The target is a bacterial bifunctional deaminase-reductase C-terminal domain-containing protein from Actinomycetes.

Target sequence: MIVSAAMSIDGFLDDVSPERLMLSNAADFDRVDAVRASVDAIAVGAGTVRADDPRLLVRSAERREERLAGGRPATPLRAVISPSGRLEPGARLFNRDADDAAGPVVVYTSTEGARTFPLGPDADEFGPATWPEGSAHPEVVAVGENAVAPLAVLEDLARRGIGRVLVEGGGIVHTAFMSADLVDEVHLVVAPFLLGSAGGPRFVHAAAFPQSPDRPLKLVEARAIGEVALLVYRRD

Starting binder sequence: MSSAGGKVPLSVAAAYLDNLINLFEKGYRKYMAELKENPGDEELRREFEEFVERFIRRVEEFVRMLEKQAKQ

Modelled complex:
């Protein structure tokens, strides 16, 4: 599994302001696109879907064509990790008409999240329950009674023939997979500013990590991409 | 293989701009709703102006990147 994130110098994935645009640049988008093209699935947390509204597509027409020529879908399977099952049906991830090359979407959730999808357990019964006709309804998979077990997600992906997984945020999902010792490689992009976001999303949150000073990751790449710094770490 | 030292492909540059526009649109809709509910809030208005200026700077950076690539 690869974890890929952009953060501020002070370790925030975003600030408390909803108008934070992007932490990285177009050249880094291209690097991330190459990583997306190299994997079988792209996974994100529900918080990232709400914050960034990502499509999770391979962006390069050339990389899509190379995948198709190799007998693979133009874009990997797209996974959303959502313990509550609460997601916006209007999210671009679900847009059926936006891109014919889009991979399938799977939502990994709890038993309760599956039952209340996409409204979530705290939704009012008077809320809209109708899935928009212009959006593709995802496959919904319950992988825990009250939570989403990281290993159970990977086991389900493996049953689908998925060997390589990229995680593109957020901090809760990073924490879950890192603390479970399921991450082989970390791609970290550091933007040239501080956010100072009290209580804002971090690269990871407080947990016991196997990637400790006694068992550190190995630095395998460090370089500038315009004004951002790329760091690549691997499990030793 | 990533072309980290080379040109950003046009399809990737277009996707980058599309993502920037989408995030601006979301922020814009949020500010318009909040300003409608709080029409006299000068702090909120200033925050909106800073948001628009931030978007303009990102677009200018994007254009400069494209111009630089056209000279390579």
């Amino acid at each position: 599994m690869i974890v890929s994130a952009a953060m501020s110098i002070d370790g925030f994935l975003d600030d408390v302001s909803p108008e934070r645009l992007m932490l990285s640049n177009a050249a880094d988008f291209d690097r991330v696109d190459a990583v997306r093209a190299s994997v079988d699935a792209i996974a994100v947390g529900a918080g990232t879907v709400r914050a960034d509204d990502p499509r999770l597509l391979v962006r390069s027409a050339e990389r899509r064509e190379e995948r198709l020529a190799g007998g693979r879908p133009a874009t990997p399977l797209r996974a959303v990790i959502s313990p509550s099952g609460r997601l916006e049906p209007g999210a671009r991830l679900f847009n059926r008409d936006a891109d014919d090359a889009a991979g399938p979407v799977v939502v990994y959730t709890s038993t309760e999240g599956a039952r209340t999808f996409p409204l979530g357990p705290d939704a009012d019964e008077f809320g809209p329950a109708t899935w928009p006709e212009g959006s593709a309804h995802p496959e919904v998979v319950a992988v825990g009674e009250n939570a989403v077990a990281p290993l159970a997600v990977l086991e389900d992906l493996a049953r689908r023939g998925i060997g390589r997984v990229l995680v593109e945020g957020g901090g809760i999902v990073h924490t879950a997979f890192m603390s479970a010792d399921l991450v082989d490689e970390v791609h970290l992009v550091v933007a040239p500013f501080l956010l100072g976001s009290a209580g804002g999303p971090r690269f990871v949150h407080a947990a016991a990590f196997p990637q400790s000073p006694d068992r550190p990751l190995k630095l395998v790449e460090a370089r500038a991409i315009g004004e951002v710094a790329l760091l690549v770490y691997r499990r030793d | 293989m990533s072309s980290a030292g080379g040109k950003v492909p046009l399809s990737v540059a277009a996707a980058y701009l599309d993502n920037l526009i989408n995030l601006f649109e979301k922020g814009y809709r949020k500010y318009m709703a909040e300003l409608k509910e709080n029409p006299g809030d000068e702090e909120l208005r200033r925050e909106f102006e800073e948001f628009v200026e931030r978007f303009i700077r990102r677009v200018e950076e994007f254009v400069r990147m494209l111009e630089k690539q056209a000279k390579q």

The structures and binding effects described here are plausible computer predictions, and none has been measured.

## Mutant 1: V8F, N22R, R54Y

Binder Val8, in the opening loop, rests against target Ala27 and Asp30. Asn22, in helix 1, contacts target Arg92, and Arg54, in helix 2, hydrogen-bonds to the target's Glu19 backbone.

The mutant underperforms in silico, with no reliable placement on the target. Binder Arg22 may repel target Arg92, although any of the substitutions could be responsible.

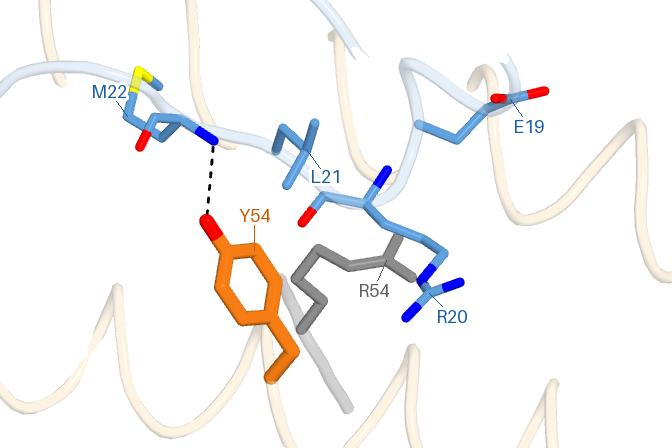
R54Y near target Glu19 and Leu21, with the old side chain gray, the new one orange and target residues blue. Each close-up shows one of several predicted models, with close polar atoms joined by dashes; some don't hold up in repeat predictions, and the text doesn't count them.

## Mutant 2: Y16L, L20I, F51K

In helix 1, binder Tyr16 lies against target Met22, Asn25, Ala26 and Phe29, and Leu20 against target Leu21 and Met22. Phe51, in helix 2, meets target Glu19 and Leu21.

Predicted binding is reduced, and the binder's position becomes uncertain. Removing two aromatic rings probably leaves this largely nonpolar patch poorly covered.

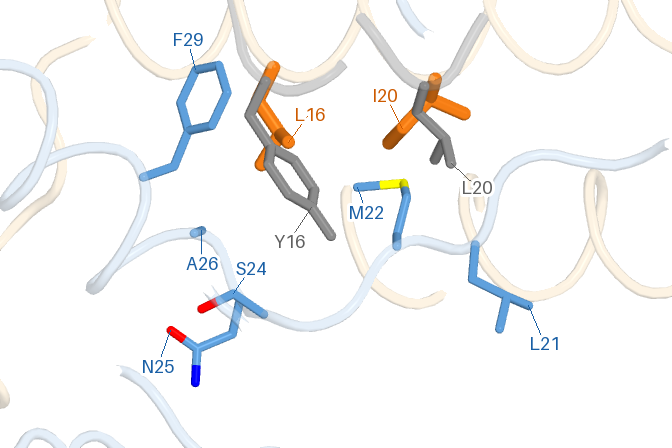
Y16L and L20I beside target Leu21, Met22 and Phe29.

## Mutant 3: Y16S

Here only binder Tyr16 changes, the ring that spans target Met22, Asn25, Ala26 and Phe29.

The predicted effect is strongly negative, and no convincing complex emerges. Small, polar serine presumably cannot fill the space, which points to Tyr16 as an anchor.

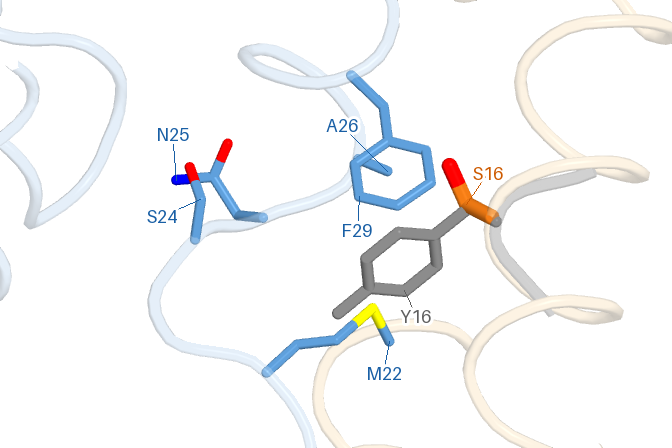
Y16S laid onto the earlier design's pose, near target Met22, Ala26 and Phe29.

## Mutant 4: S11D, N19Q

Both sites are in helix 1. Binder Ser11 hydrogen-bonds to the target's Ala61 backbone, while Asn19 leans on target Met22 and Phe29.

This mutant outperforms the starting design in silico and becomes the best design so far. Asp11 keeps the backbone bond and adds contact with target Ser60. Gln19 retains its packing and hydrogen-bonds to target Arg92 and the Asp52 backbone, which binder Asn22 now also bonds to. Glutamine's extra methylene plausibly brings its amide within reach, though Asp11 may share the credit.

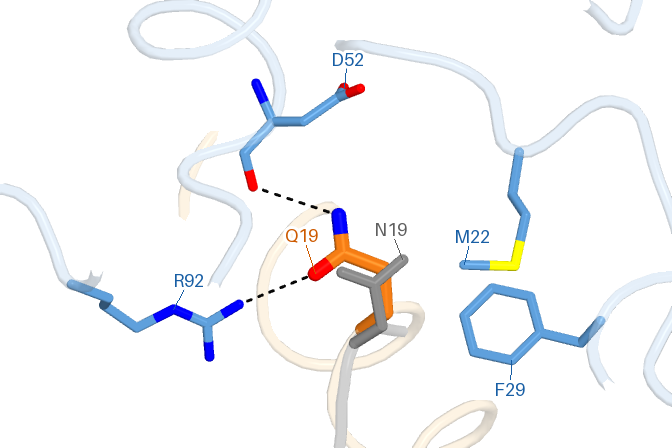
N19Q among target Met22, Phe29, Asp52 and Arg92.

## Mutant 5: V12Y, K30V, R58D

Binder Val12 nestles among target Phe29, Asp30, Arg59 and Ser60, and Lys30 touches target Pro18. Arg58, in helix 2, contacts target Met22 and hydrogen-bonds to the backbone there and at Ser24.

Predicted binding is sharply reduced, leaving no trustworthy arrangement. Tyrosine may overfill valine's niche, and aspartate cannot donate arginine's hydrogen bonds.

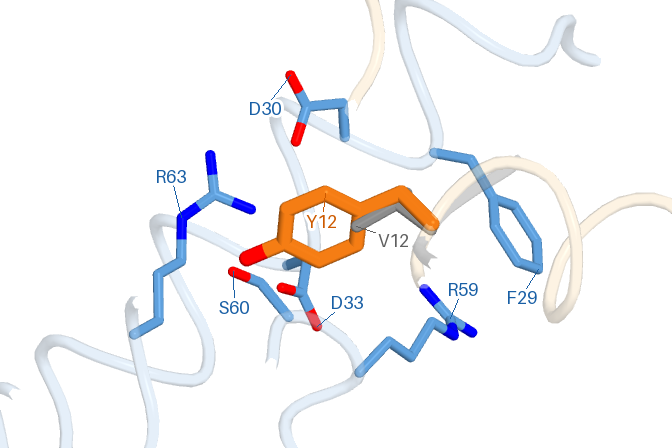
V12Y overlaid on the earlier design's pose, near target Phe29, Asp30, Arg59 and Ser60.

## Mutant 6: D11E, Y16A, Q19M

Binder Asp11 contacts target Ser60 and Ala61, Tyr16 covers the patch around target Met22 and Phe29, and Gln19 bonds to target Asp52 and Arg92.

The result is a much poorer predicted binder. Glu11 preserves its contacts, but Ala16 loses target Met22 and Asn25, and Met19 touches only target Phe29. Lost ring packing and hydrogen bonds likely outweigh a few contacts gained elsewhere.

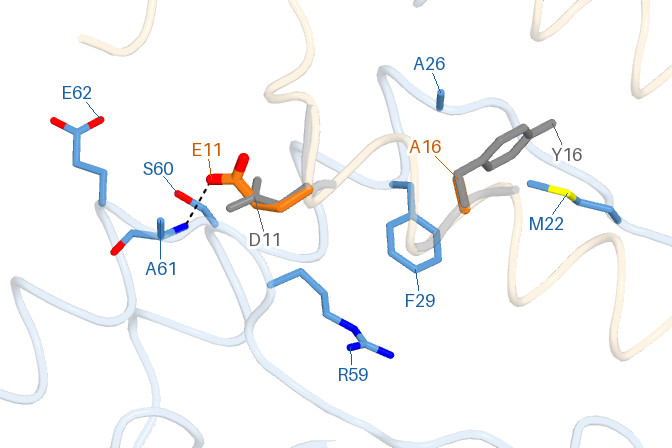
Y16A and D11E with target Met22, Phe29, Ser60 and Ala61.

## Mutant 7: K26L, E47K, R58K

Binder Lys26, in helix 1, grazes target Arg50, Ala51 and Asp53. In helix 2, Glu47 has no lasting target contact, while Arg58 bonds to the target backbone at Met22 and Ser24.

Predicted binding is improved, and all three substitutions join the best design so far. Lys58 keeps both backbone bonds, Leu26 only brushes the target, and Lys47 stays clear of it. These contacts do not explain the gain.

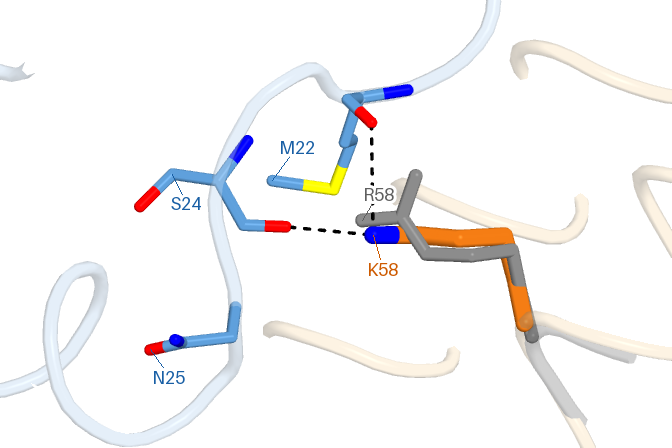
R58K beside target Met22, Ser24 and Asn25.

## Mutant 8: V8Q, D11L, F24M

Binder Val8 now rests on target Ala26, Ala27 and Asp30. Asp11 bonds to the target's Ala61 backbone, and Phe24, in helix 1, skims target Leu21.

The mutant underperforms by a wide margin in silico, and its placement is unreliable. Leucine's side chain cannot hydrogen-bond, and glutamine may suit the target's alanines poorly, but neither is tested alone.

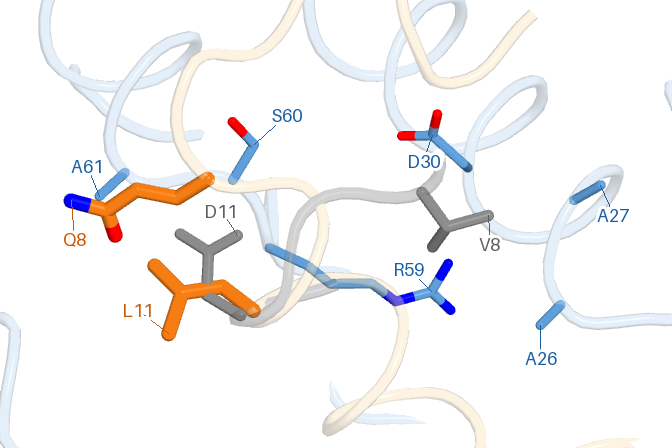
V8Q and D11L laid onto the earlier design's pose, near target Ala27, Asp30 and Ala61.

## Mutant 9: N22T, R45Q

Binder Asn22 bonds to the target's Asp52 backbone and touches target Arg92. Arg45, in helix 2, has no regular target partner.

Predicted binding is essentially unchanged, and neither substitution is kept. Thr22 hydrogen-bonds to target Arg92 instead, so one polar interaction seems to replace another. Gln45 remains off the interface.

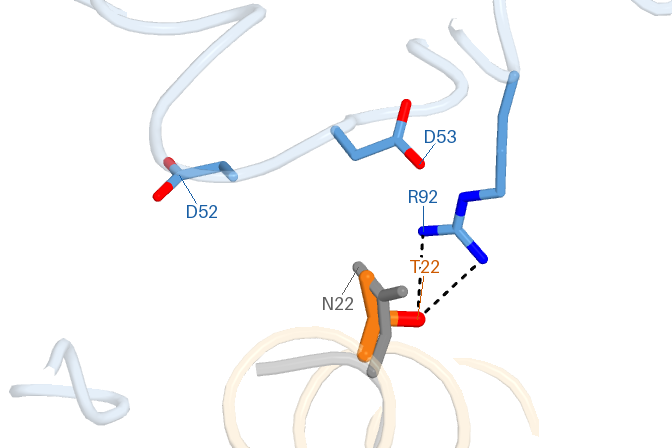
N22T near target Asp52, Asp53 and Arg92.

## Mutant 10: M1L, Y31D, F51S

Binder Met1 lightly touches the target around Ala34 and Val35. Tyr31, in helix 1, lies against target Pro18 and Glu19 and hydrogen-bonds to the latter. Phe51 covers target Glu19 and Leu21.

The predicted effect is negative. None of the new residues holds a target contact. Losing both rings probably uncovers this target loop, and Asp31 may also repel target Glu19.

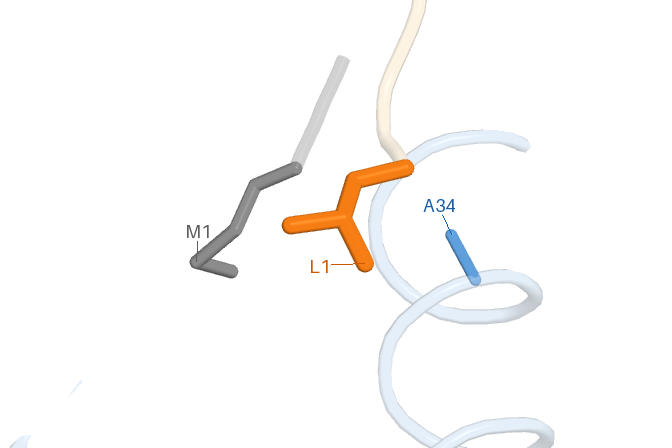
M1L near target Ala34, with the old binder laid onto the new pose.

## Mutant 11: V8I, M65W

Binder Val8 sits against target Ala26, Ala27 and Asp30, while Met65, late in helix 2, just reaches target Ala26.

This pair yields a poorer predicted binder. Trp65 settles on both target alanines, and Ile8 loses steady contact. The bulky indole may displace the binder's loop, although isoleucine could itself fit badly.

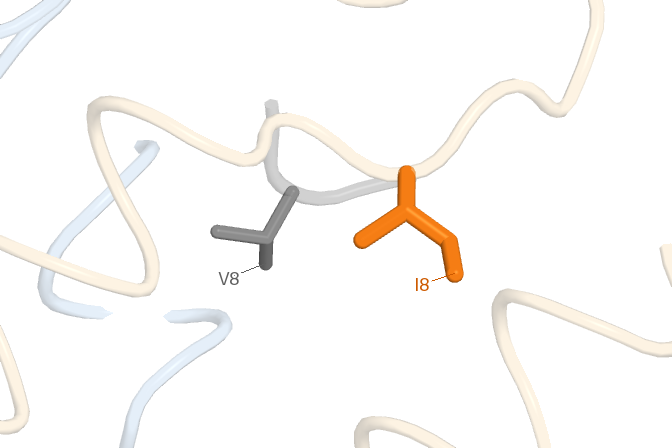
V8I with the old binder laid onto the new pose and no target residue close enough to draw.

## Mutant 12: A15Y, F24M

In helix 1, binder Ala15 contacts target Arg59, and Phe24 grazes target Leu21.

The mutant underperforms in silico. Tyr15 touches target Phe29 and Arg59 and hydrogen-bonds to target Arg36, but Met24 makes no steady contact. Binder Leu23 loses target Leu21, and Tyr31 loses target Pro18 and its bond to Glu19. The new ring may shift the helix, or Phe24 may have supported its neighbours.

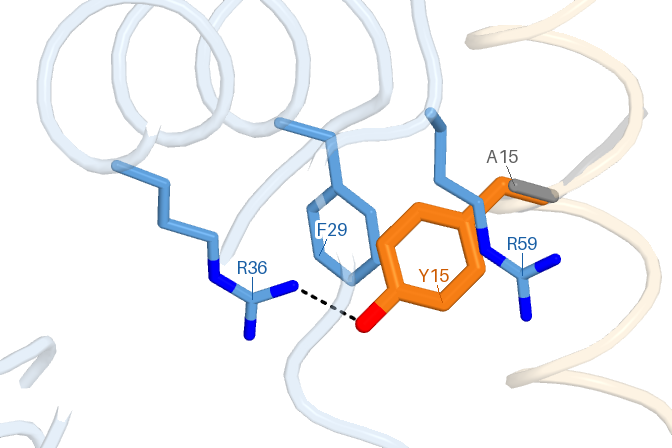
A15Y among target Phe29, Arg36 and Arg59.

## Mutant 13: P9D, L23P, K58M

Binder Pro9, in the loop, brushes target Asp30. Leu23, midway along helix 1, meets target Leu21, Met22 and Asp52, and Lys58 bonds to the target backbone at Met22 and Ser24.

Predicted binding is greatly reduced, with no dependable docking position. Each substitution is suspect: aspartate brings like charges together, proline disrupts helices, and methionine lacks lysine's hydrogen-bond donor.

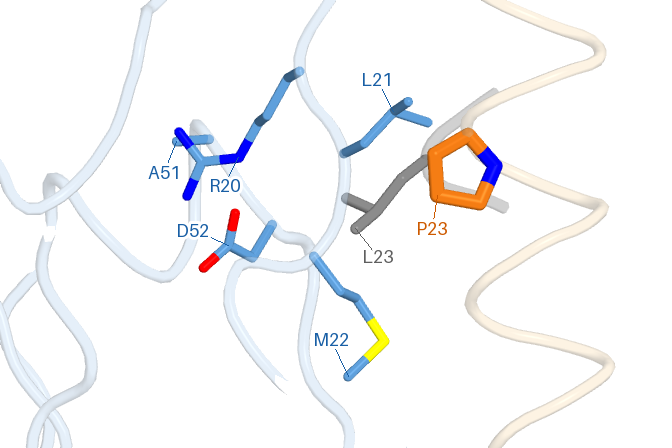
L23P near target Leu21, Met22 and Asp52.

## Mutant 14: K30M, Y31V

Binder Lys30 and Tyr31 both touch target Pro18, and Tyr31 also contacts and hydrogen-bonds to target Glu19.

Together they have a negative predicted effect. Met30 still reaches target Pro18, but Val31 loses contact, and binder Arg54 loses a salt bridge to target Glu19. As with Y31D, the missing tyrosine is a likely cause, though it never changes alone.

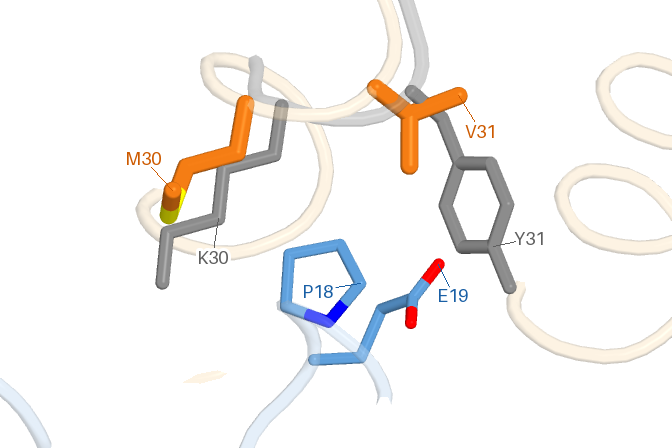
Y31V and K30M beside target Pro18 and Glu19.

## Mutant 15: A15G

This substitution removes the methyl group of binder Ala15, which lies against target Arg59.

The mutant is a better predicted binder and becomes the best design so far. Gly15 hardly touches the target, but binder Asp18 gains a salt bridge to target Arg59, and binder Asn22 a hydrogen bond to the target's Asp53 backbone. Glycine usually destabilizes a helix, yet here it seems to make room for the arginine. That reading also fits the poorer prediction for the mutant containing Tyr15.

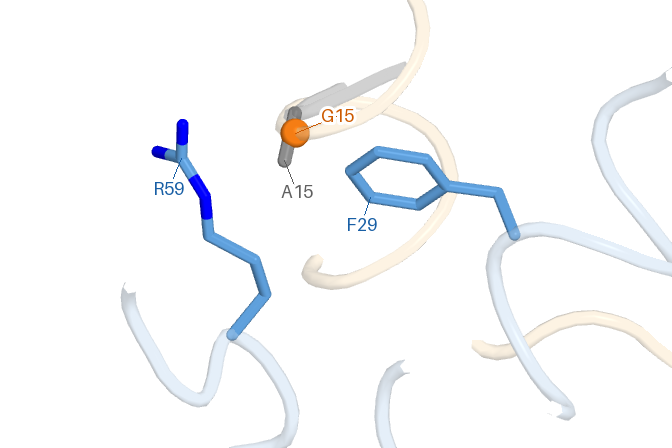
A15G near target Phe29 and Arg59.

## Mutant 16: G5N, K36A, R64E

Binder Gly5 in the loop, Lys36 in helix 1 and Arg64 in helix 2 have no persistent target contacts.

Predicted binding stays about the same, and the substitutions are dropped. The new residues also remain off the interface, which probably explains the tolerance.

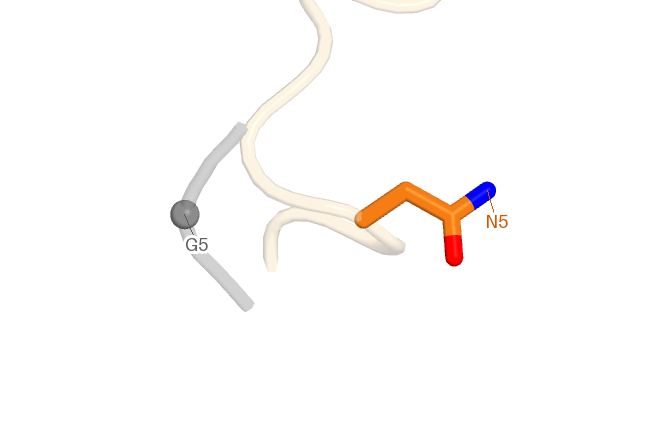
G5N with the old binder laid onto the new pose and no target residue near enough to show.

## What the predictions favor

The best design overall is mutant 15, carrying S11D, A15G, N19Q, K26L, E47K and R58K. It far outperforms the starting design in silico, and its interface is predicted with confidence.

Final binder sequence: MSSAGGKVPLDVAAGYLDQLINLFELGYRKYMAELKENPGDEELRRKFEEFVERFIRKVEEFVRMLEKQAKQ

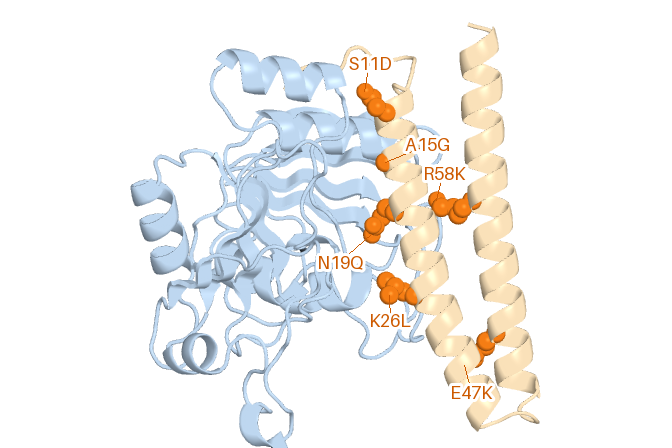
The final complex, with the target pale blue, the binder pale orange and side chains differing from the start as orange spheres.

The predictions favor nonpolar packing over target Leu21, Met22 and Phe29, supplied by binder Tyr16 together with Val12, Leu20, Leu23 and Phe51. Compact Val8 suits the surface around target Ala27, and Tyr31 offers target Glu19 both a ring and a hydrogen bond.

Polar partners complete the modelled interface. Binder Asp18 pairs with target Arg55, Arg59 and Arg92, apparently helped by glycine at binder position 15. Gln19 and a small polar residue at 22, asparagine or threonine, serve the region around target Asp52 and Arg92. Binder Asp11 and a long basic side chain at 58 hydrogen-bond to the target backbone.

Only Y16S and A15G are tested alone, so the evidence is firmest at those positions. The predictions argue against shrinking binder Tyr16 and, more tentatively, against losing the rings at 31 and 51, adding bulk at 8, 12, 15 or 65, removing the donors at 19 and 58, or placing proline within helix 1.